# Side-chain requirements of a nanobody against a gamma-glutamylcyclotransferase family protein

The nanobody covers a patch of helices and adjoining loops on a gamma-glutamylcyclotransferase family protein from Bacillaceae, where charged and hydrophobic side chains lie close together. All structures and binding effects are computational predictions, with no experimental measurement behind them.

Target: MFRNLLRGGDIKVRLVFCYGTLRHGESNHSVIKGAILRETTSWTKGTLYDTRNGYPALIESDEGKVYGEVYEVNEQHLERIDILEGFQEGRNHNLYDRIVRTIESKNGNYEAITYVMREPEDHFIEIEGGDWGLYRNKLS

Starting binder: QVQLQESGGGLVQPGGSLRLSCAASGDISSLLVSGWYRQSPGKQRELVATIFDDDITVHVYSVKGRFTISRENAKNAWYLQMNSLKPEDTGVYYCHAKGRGEPDSWGQGTQVTVSS

Modelled complex:
């Protein structure tokens, strides 16, 4: 199923799981302007933290649930997201690491690029319920 | 590959302002990204602000509302206006550029020191 998103030779199409500031209505959504929304409600395993710097971090875990959206992006979008997330291939210390993982939805599963942080810092606050949008609304 | 040179750094008191300039050796209208990073002592280089080829801007949370990135294609330059400076803003500031499918280009860095 995902293989039909790869167009030979001309355009690469990738899926990204957006659980934080890239989500619709969030502060950095414009970075993916023109991306195609594939799922408005989706989730993956993990623990979501408030970094207390205005953005969340997903920590990989076999438990927990983190909610987000799935977008179809092109290579230009991905280059912009990498810059935003502080990711650079071959670097020893990235702000976020870029991985591919299974994202679940009522409409099926997706293999999507997800930006994760390796470990939380001591001052991070765990977000119960794993939904940045709901959490951020409570902070206002 | 474009060559980049920063200017405008210096010593400033907390609450003060500085304007950094990045001069590019060639046409910048085809760059995907024009931006600013900083490196504080003991820390890795991190994004401060960037402007994309369609003028969408991103500023990291710690500088939101205080710093503003801008670009002048006709002058092959982009800028960082830094207001309400804090000691935490101290570091070496690097301009950064990337064209589509090209390696990153970096300036040599300009020191910004915010101290009372």
């Amino acid at each position: 199923m995902f293989r039909n998103l790869l167009r030979g030779g001309d355009i690469k199409v990738r899926l990204v799981f957006c659980y934080g500031t890239l989500r619709h209505g969030e502060s950095n959504h414009s970075v993916i302007k023109g991306a195609i929304l594939r799922e408005t409600t989706s989730w993956t395993k993990g623990t979501l933290y408030d970094t207390r710097n205005g953005y969340p971090a997903l920590i990989e875990s076999d438990e927990g649930k983190v909610y987000g959206e799935v977008y179809e992006v092109n290579e230009q979008h991905l280059e912009r997201i990498d810059i935003l997330e502080g990711f650079q291939e071959g670097r020893n210390h990235n702000l976020y690491d870029r991985i591919v993982r299974t994202i679940e939805s009522k409409n099926g599963n997706y293999e999507a690029i997800t930006y994760v942080m390796r470990e939380p810092e001591d001052h991070f606050i765990e977000i119960e319920g794993g939904d940045w949008g709901l959490y951020r609304n409570k902070l206002s | 590959q474009v060559q980049l040179q920063e200017s405008g750094g210096g010593l400033v008191q907390p609450g003060g302002s500085l304007r950094l300039s990045c001069a590019a050796s060639g046409d910048i209208s085809s760059l995907l990204v024009s931006g600013w990073y900083r490196q504080s002592p003991g820390k890795q280089r991190e994004l401060v602000a960037t402007i994309f080829d369609d003028d969408i801007t991103v500023h990291v949370y710690s500088v939101k509302g205080r710093f503003t990135i801008s670009r002048e294609n006709a002058k092959n330059a982009w800028y960082l206006q830094m207001n309400s400076l804090k000691p935490e803003d101290t570091g070496v500031y690097y301009c950064h550029a990337k064209g589509r499918g090209e390696p990153d280009s970096w300036g040599q860095g300009t020191q910004v020191t915010v101290s009372s």

Numbering is sequential along each chain and follows no antibody scheme. Of the binder's three complementarity-determining regions (CDRs), CDR1 initially meets target Glu79 and Ile83, CDR2 spans target Ser30, Lys33, Gln76 and Arg80, and CDR3 only grazes the surface. Each candidate is made from, and compared with, the parent sequence, meaning the best design at that point.

## 1. Positions 52 and 100

In p.Phe52Leu + p.Arg100Lys, the replaced residues are a CDR2 ring resting on target Arg80 and a CDR3 arginine grazing target Gln76. Predicted binding is far weaker than for the parent sequence. No reliable pose emerges; leucine may be a poor substitute for a flat ring against arginine, although the two replacements are not separated.

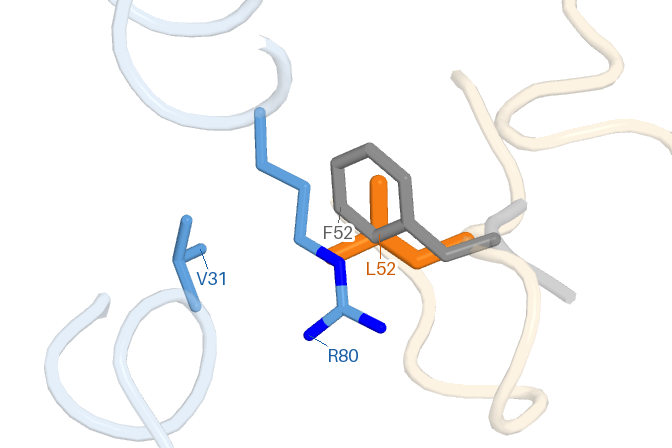
Replacement p.Phe52Leu (old side chain gray, new orange) beside target Val31 and Arg80 (blue). Dashes in these pictures mark polar contacts in a single prediction; the description keeps to bonds found in a majority of the models.

## 2. Positions 32, 54, 98 and 101

Candidate p.Leu32Lys + p.Asp54Tyr + p.Lys98Glu + p.Gly101Ile alters all three CDRs. Binder Leu32 lies against target Glu79, which Lys98 and Gly101 brush, while Asp54 pairs with target Arg80. Carrying these replacements, the binder is greatly impaired in predicted binding. Its placement becomes uncertain, plausibly because a salt bridge disappears and a new carboxylate approaches Glu79.

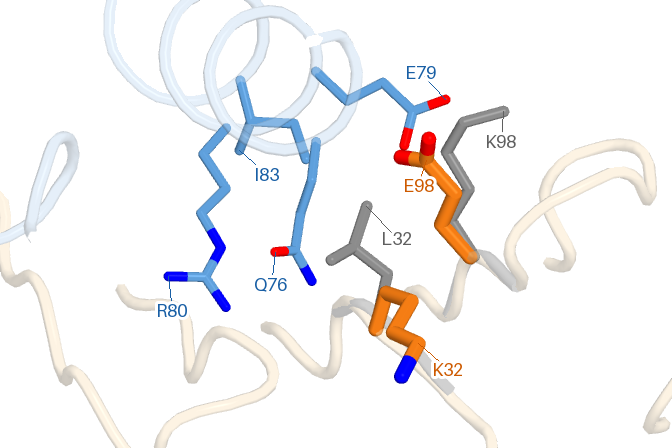
Replacements p.Leu32Lys + p.Lys98Glu, overlaid on the earlier pose, near target Glu79 and Arg80.

## 3. Position 99

Replacement p.Gly99Lys concerns a CDR3 glycine without persistent target contact. Here the change keeps modelled binding about steady, and it is not retained. The lysine finds no stable partner either, and a new salt bridge from binder Arg100 to target Glu79 brings no evident benefit.

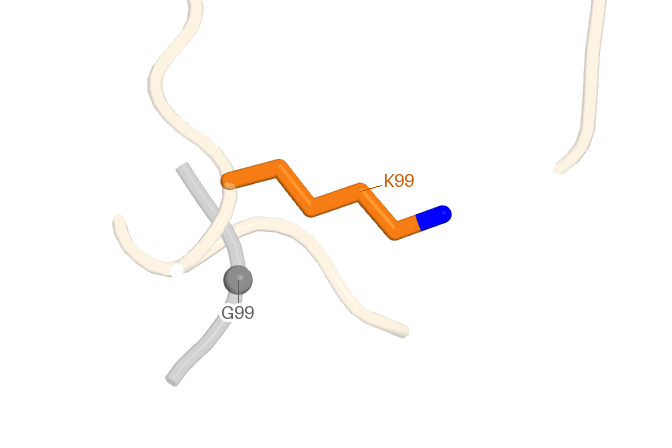
Replacement p.Gly99Lys, with no target residue close enough to draw.

## 4. Positions 56 and 101

Candidate p.Ile56Ala + p.Gly101Val changes a CDR2 isoleucine touching target Ser30 and Lys33 and a glycine skimming target Glu79. Against the parent sequence, computed binding is much weaker. No dependable complex is obtained; lost packing at 56 or a stiffened CDR3 could be responsible.

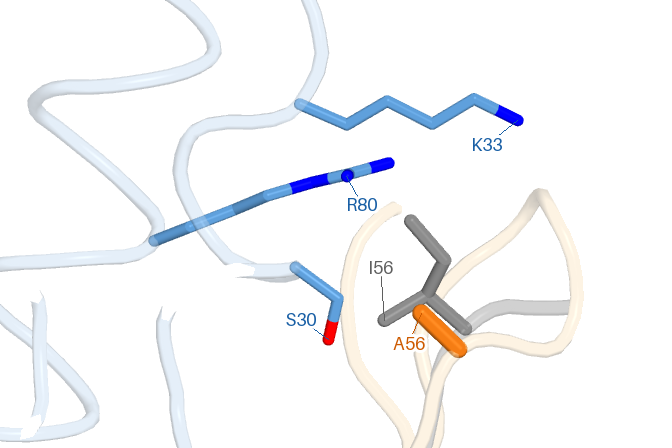
Replacement p.Ile56Ala near target Ser30, Lys33 and Arg80.

## 5. Positions 52, 53, 54 and 56

Candidate p.Phe52Met + p.Asp53Gly + p.Asp54Ser + p.Ile56Met rewrites the CDR2 residues contacting target Ser30, Lys33, Gln76 and Arg80. With this set, the binder is predicted to be severely impaired. The pose is unresolved, perhaps because Arg80 loses its aromatic neighbour and both acidic partners together.

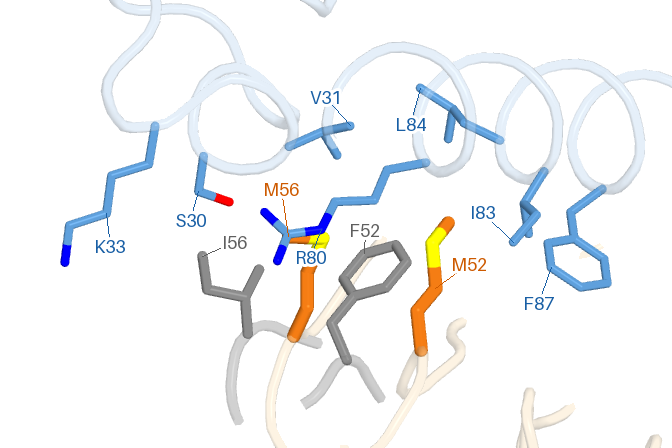
Replacements p.Phe52Met + p.Ile56Met among target residues including Ser30, Lys33 and Arg80.

## 6. Positions 53, 98, 100 and 104

In p.Asp53Glu + p.Lys98Pro + p.Arg100Gln + p.Asp104Leu, only Asp53 starts well engaged, hydrogen bonding to target Gln76 and pairing with target Arg80. Here the replacements sharply lower expected binding. No clear pose results. Glutamate may overreach the aspartate's partners, or proline may distort the base of CDR3.

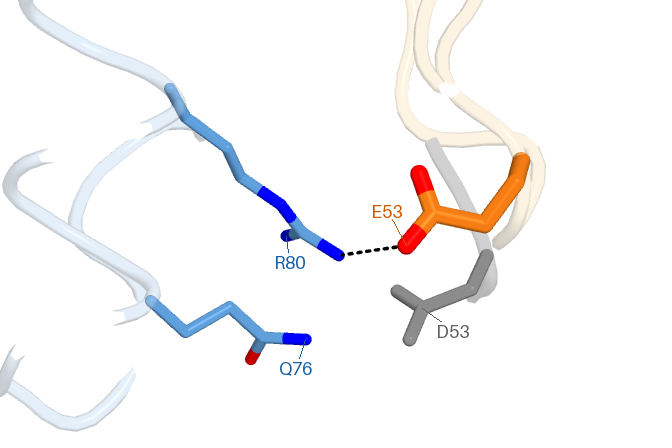
Replacement p.Asp53Glu beside target Gln76 and Arg80.

## 7. Positions 54, 100, 101 and 104

Candidate p.Asp54Asn + p.Arg100Leu + p.Gly101Arg + p.Asp104His neutralizes one partner of target Arg80 and changes three CDR3 residues with little or no contact. Predicted binding is stronger, and this candidate becomes the parent sequence.

Binder Asn54 hydrogen bonds to the target Ser30 backbone while still touching Arg80. In CDR3, Leu100 lies across target Glu75, Gln76 and Glu79, and His104 reaches target Gln88. Binder Arg101 forms a salt bridge with Glu75 and uses its backbone to hydrogen bond to Glu79. Binder Phe52 also gains target Val31 and Ile83, and Leu32 gains target Arg80. This broader interface probably outweighs the lost salt bridge, though no single replacement can be credited.

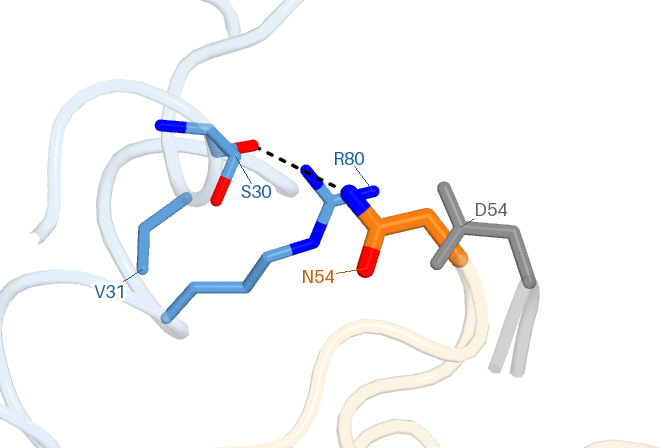
Replacement p.Asp54Asn with target Ser30, Val31 and Arg80.

## 8. Position 56

Replacement p.Ile56Ser puts a small polar residue where isoleucine meets target Ser30. Carrying it, the binder is greatly impaired in modelled binding. The pose shifts, the serine hydrogen bonds to target Gln88, and binder Leu100 leaves target Glu75. Hydrophobic bulk at 56 may help hold the nanobody's orientation.

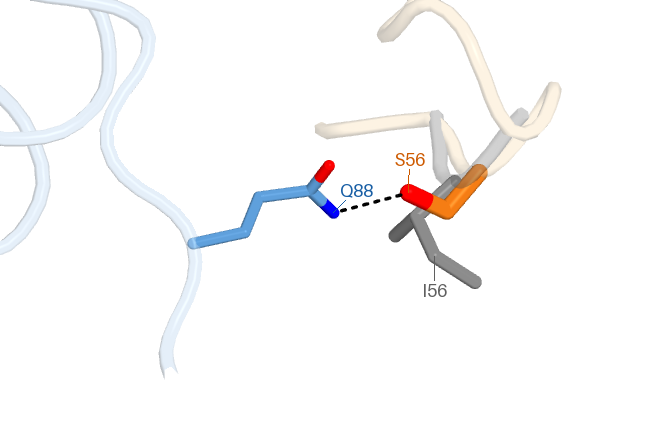
Replacement p.Ile56Ser near target Gln88, with the old binder overlaid on the new pose.

## 9. Positions 52 and 56

Candidate p.Phe52Leu + p.Ile56Thr replaces the ring contacting target Val31, Arg80 and Ile83, together with the isoleucine on target Ser30. Here the pair lowers predicted binding steeply. Binder Thr56 keeps its contact, but Leu52 no longer reaches Ile83 and Asn54 parts from Arg80, suggesting that the smaller side chains underfill the site.

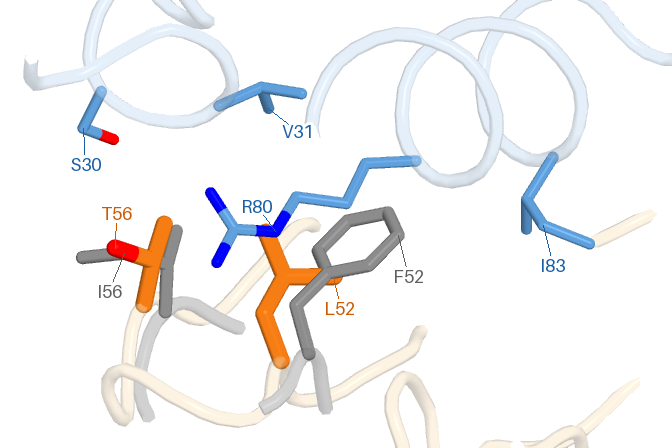
Replacements p.Phe52Leu + p.Ile56Thr with target Ser30, Val31, Arg80 and Ile83.

## 10. Positions 32, 52, 54 and 98

Candidate p.Leu32Tyr + p.Phe52Ile + p.Asn54Gly + p.Lys98Val changes three neighbours of target Arg80 and a lysine that now forms a salt bridge with target Glu79. Relative to the parent sequence, computed binding is far weaker. The binder cannot be placed reliably, possibly because packing and charge pairing are disturbed at once.

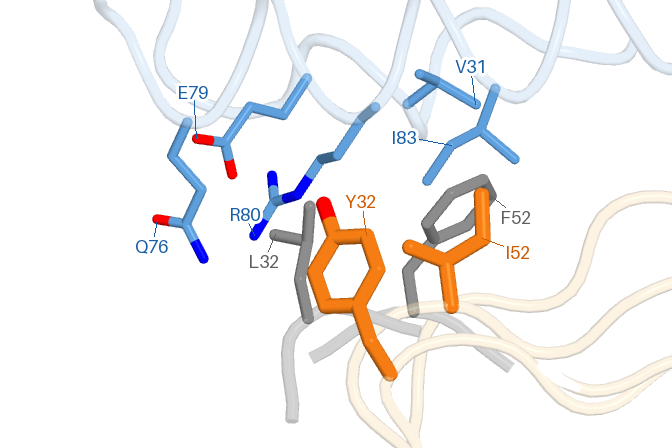
Replacements p.Leu32Tyr + p.Phe52Ile near target Val31, Glu79, Arg80 and Ile83.

## 11. Positions 52, 53, 100 and 101

Candidate p.Phe52Arg + p.Asp53Glu + p.Leu100Tyr + p.Arg101Gly affects CDR2 contacts around target Arg80 and CDR3 contacts around target Glu75 and Glu79. So altered, the binder is expected to be heavily impaired. No convincing pose appears; repulsion from Arg80 and loss of the Glu75 salt bridge are both plausible causes.

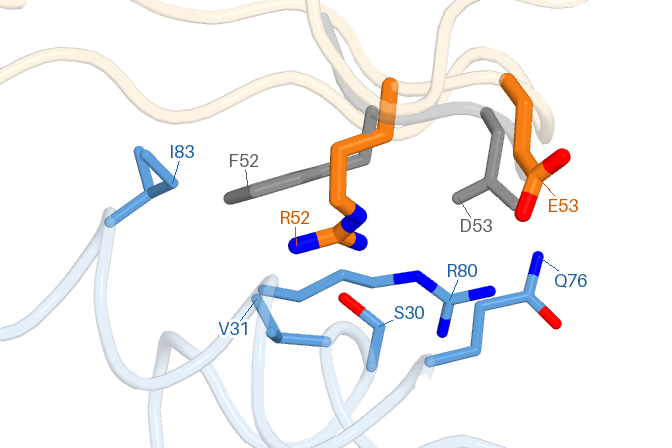
Replacements p.Phe52Arg + p.Asp53Glu, overlaid on the earlier pose, near target Gln76 and Arg80.

## 12. Positions 32 and 52

In p.Leu32Gln + p.Phe52Ile, the CDR1 leucine against target Gln76, Glu79 and Arg80 changes along with the CDR2 ring that shares Arg80. Here the replacements greatly lower modelled binding. The arrangement is left uncertain, perhaps through reduced nonpolar packing along the target helix.

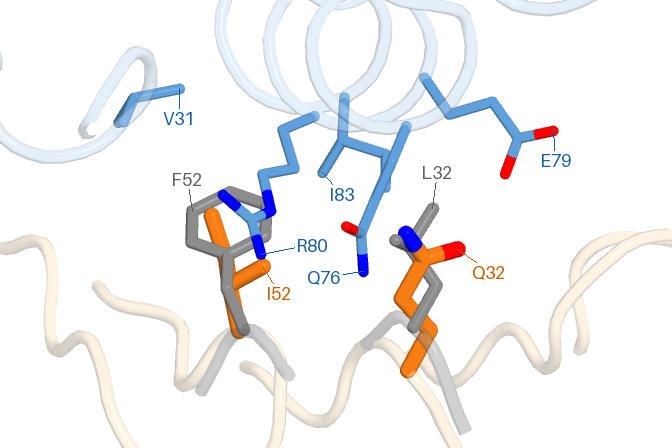
Replacements p.Leu32Gln + p.Phe52Ile beside target Val31, Gln76, Glu79, Arg80 and Ile83.

## 13. Position 56

Replacement p.Ile56Phe exchanges the isoleucine on target Ser30 for an aromatic residue. Against the parent sequence, predicted binding is stronger, and the replacement is carried forward. The ring covers target Asn28, Ser30 and Val31, although framework Tyr61 loses target Gly54. A larger hydrophobic surface seems to suit this spot, consistent with the poor showing of candidates bearing small residues there.

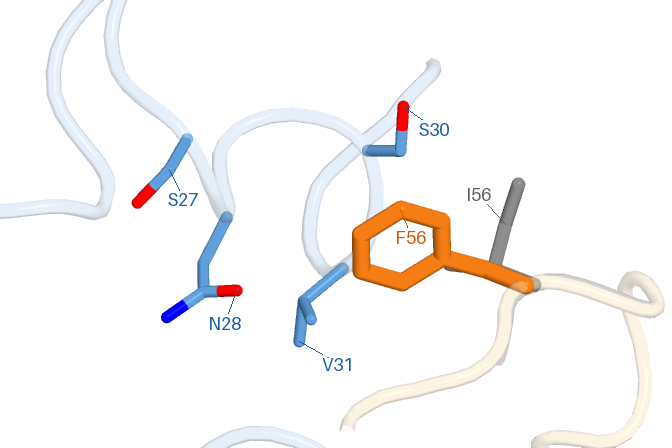
Replacement p.Ile56Phe with target Ser27, Asn28, Ser30 and Val31.

## 14. Positions 53 and 99

Candidate p.Asp53Gly + p.Gly99Ile removes the carboxylate engaging target Gln76 and Arg80 and enlarges a glycine that now brushes target Glu79. Carrying both, the binder is severely impaired in computed binding. No trustworthy pose remains. The lost polar contacts are a likely cause, but the isoleucine may contribute.

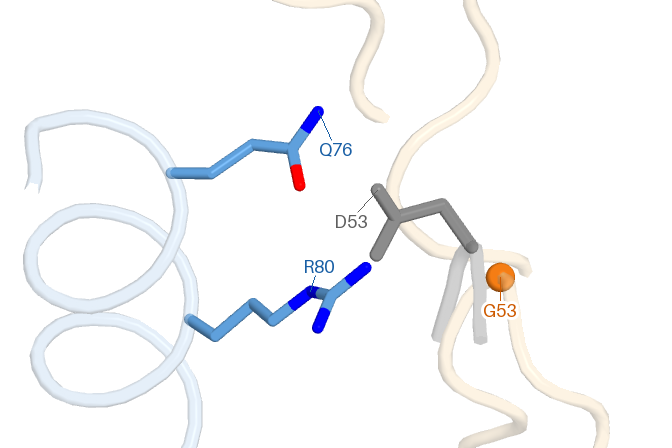
Replacement p.Asp53Gly beside target Gln76 and Arg80.

## 15. Position 102

Replacement p.Glu102Gly removes a CDR3 side chain with no lasting target partner. Here it keeps predicted binding roughly steady, and the parent sequence stands. Glycine likewise makes no steady contact, while binder Tyr61 regains target Gly54. The glutamate therefore seems dispensable to the interface.

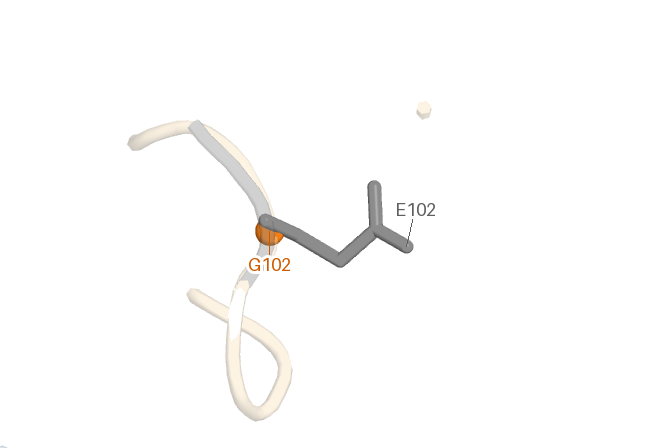
Replacement p.Glu102Gly, with no target residue within drawing range.

## 16. Position 52

Replacement p.Phe52Leu alone changes the ring lying on target Val31, Arg80 and Ile83. Compared with the parent sequence, expected binding is far weaker. The complex has no well-defined pose, which suggests that hydrophobicity is insufficient here without the ring's size and flat face.

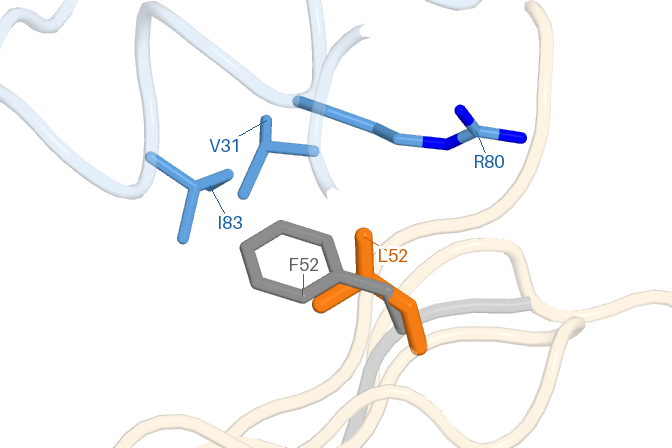
Replacement p.Phe52Leu, overlaid on the earlier pose, with target Val31, Arg80 and Ile83.

## 17. Positions 99 and 101

Candidate p.Gly99Lys + p.Arg101His changes the glycine grazing target Glu79 and the arginine paired with target Glu75. Here the replacements raise predicted binding, and both are retained. Binder His101 gives up the salt bridge but keeps the Glu75 packing and its backbone hydrogen bond to Glu79, adding a side-chain hydrogen bond to that residue. Binder Lys99 scarcely reaches Glu79, and Asn54 loses its contact with target Arg80. Since p.Gly99Lys was neutral earlier, histidine may be the main contributor, but that comparison involved a different parent sequence.

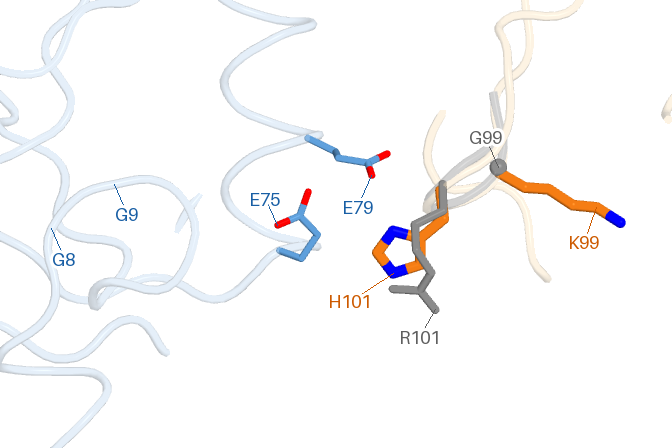
Replacements p.Gly99Lys + p.Arg101His near target Glu75 and Glu79.

## The resulting design and the target's preferences

The best design is candidate 17, which also carries the replacements of candidates 7 and 13, with histidine superseding arginine at 101. Its interface is confidently modelled, and its predicted binding far exceeds that of the starting binder.

Final binder: QVQLQESGGGLVQPGGSLRLSCAASGDISSLLVSGWYRQSPGKQRELVATIFDNDFTVHVYSVKGRFTISRENAKNAWYLQMNSLKPEDTGVYYCHAKKLHEPHSWGQGTQVTVSS

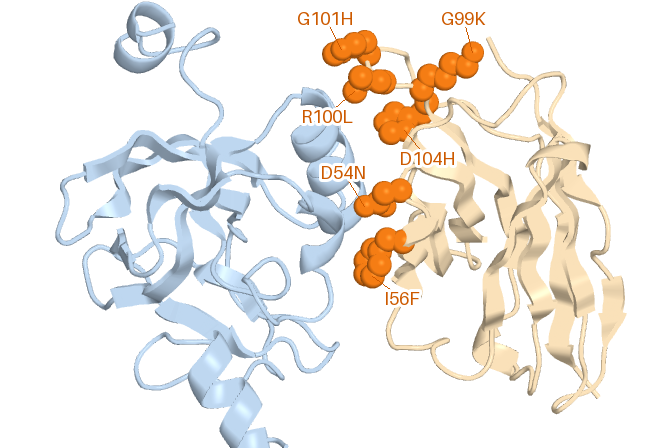
The final complex, with the target pale blue, the binder pale orange and side chains differing from the start as orange spheres.

The predictions favor two aromatic residues in CDR2, each supported by single replacements: Phe52 against target Val31, Arg80 and Ile83, and Phe56 over target Asn28, Ser30 and Val31. Between them, a short acidic Asp53 suits target Gln76 and Arg80, and a neutral Asn54 can hydrogen bond to the target Ser30 backbone, although this evidence comes from combined replacements.

With the same caveat, the target helix bearing Glu75 and Glu79 appears to prefer leucines at binder positions 32 and 100, a positive Lys98 and a hydrogen-bonding His101, while binder His104 extends the interface to target Gln88. Binder positions 99 and 102 seem to allow some freedom. The predictions argue against an aliphatic residue at 52, a small polar residue at 56, and combinations that strip away the contacts surrounding target Arg80.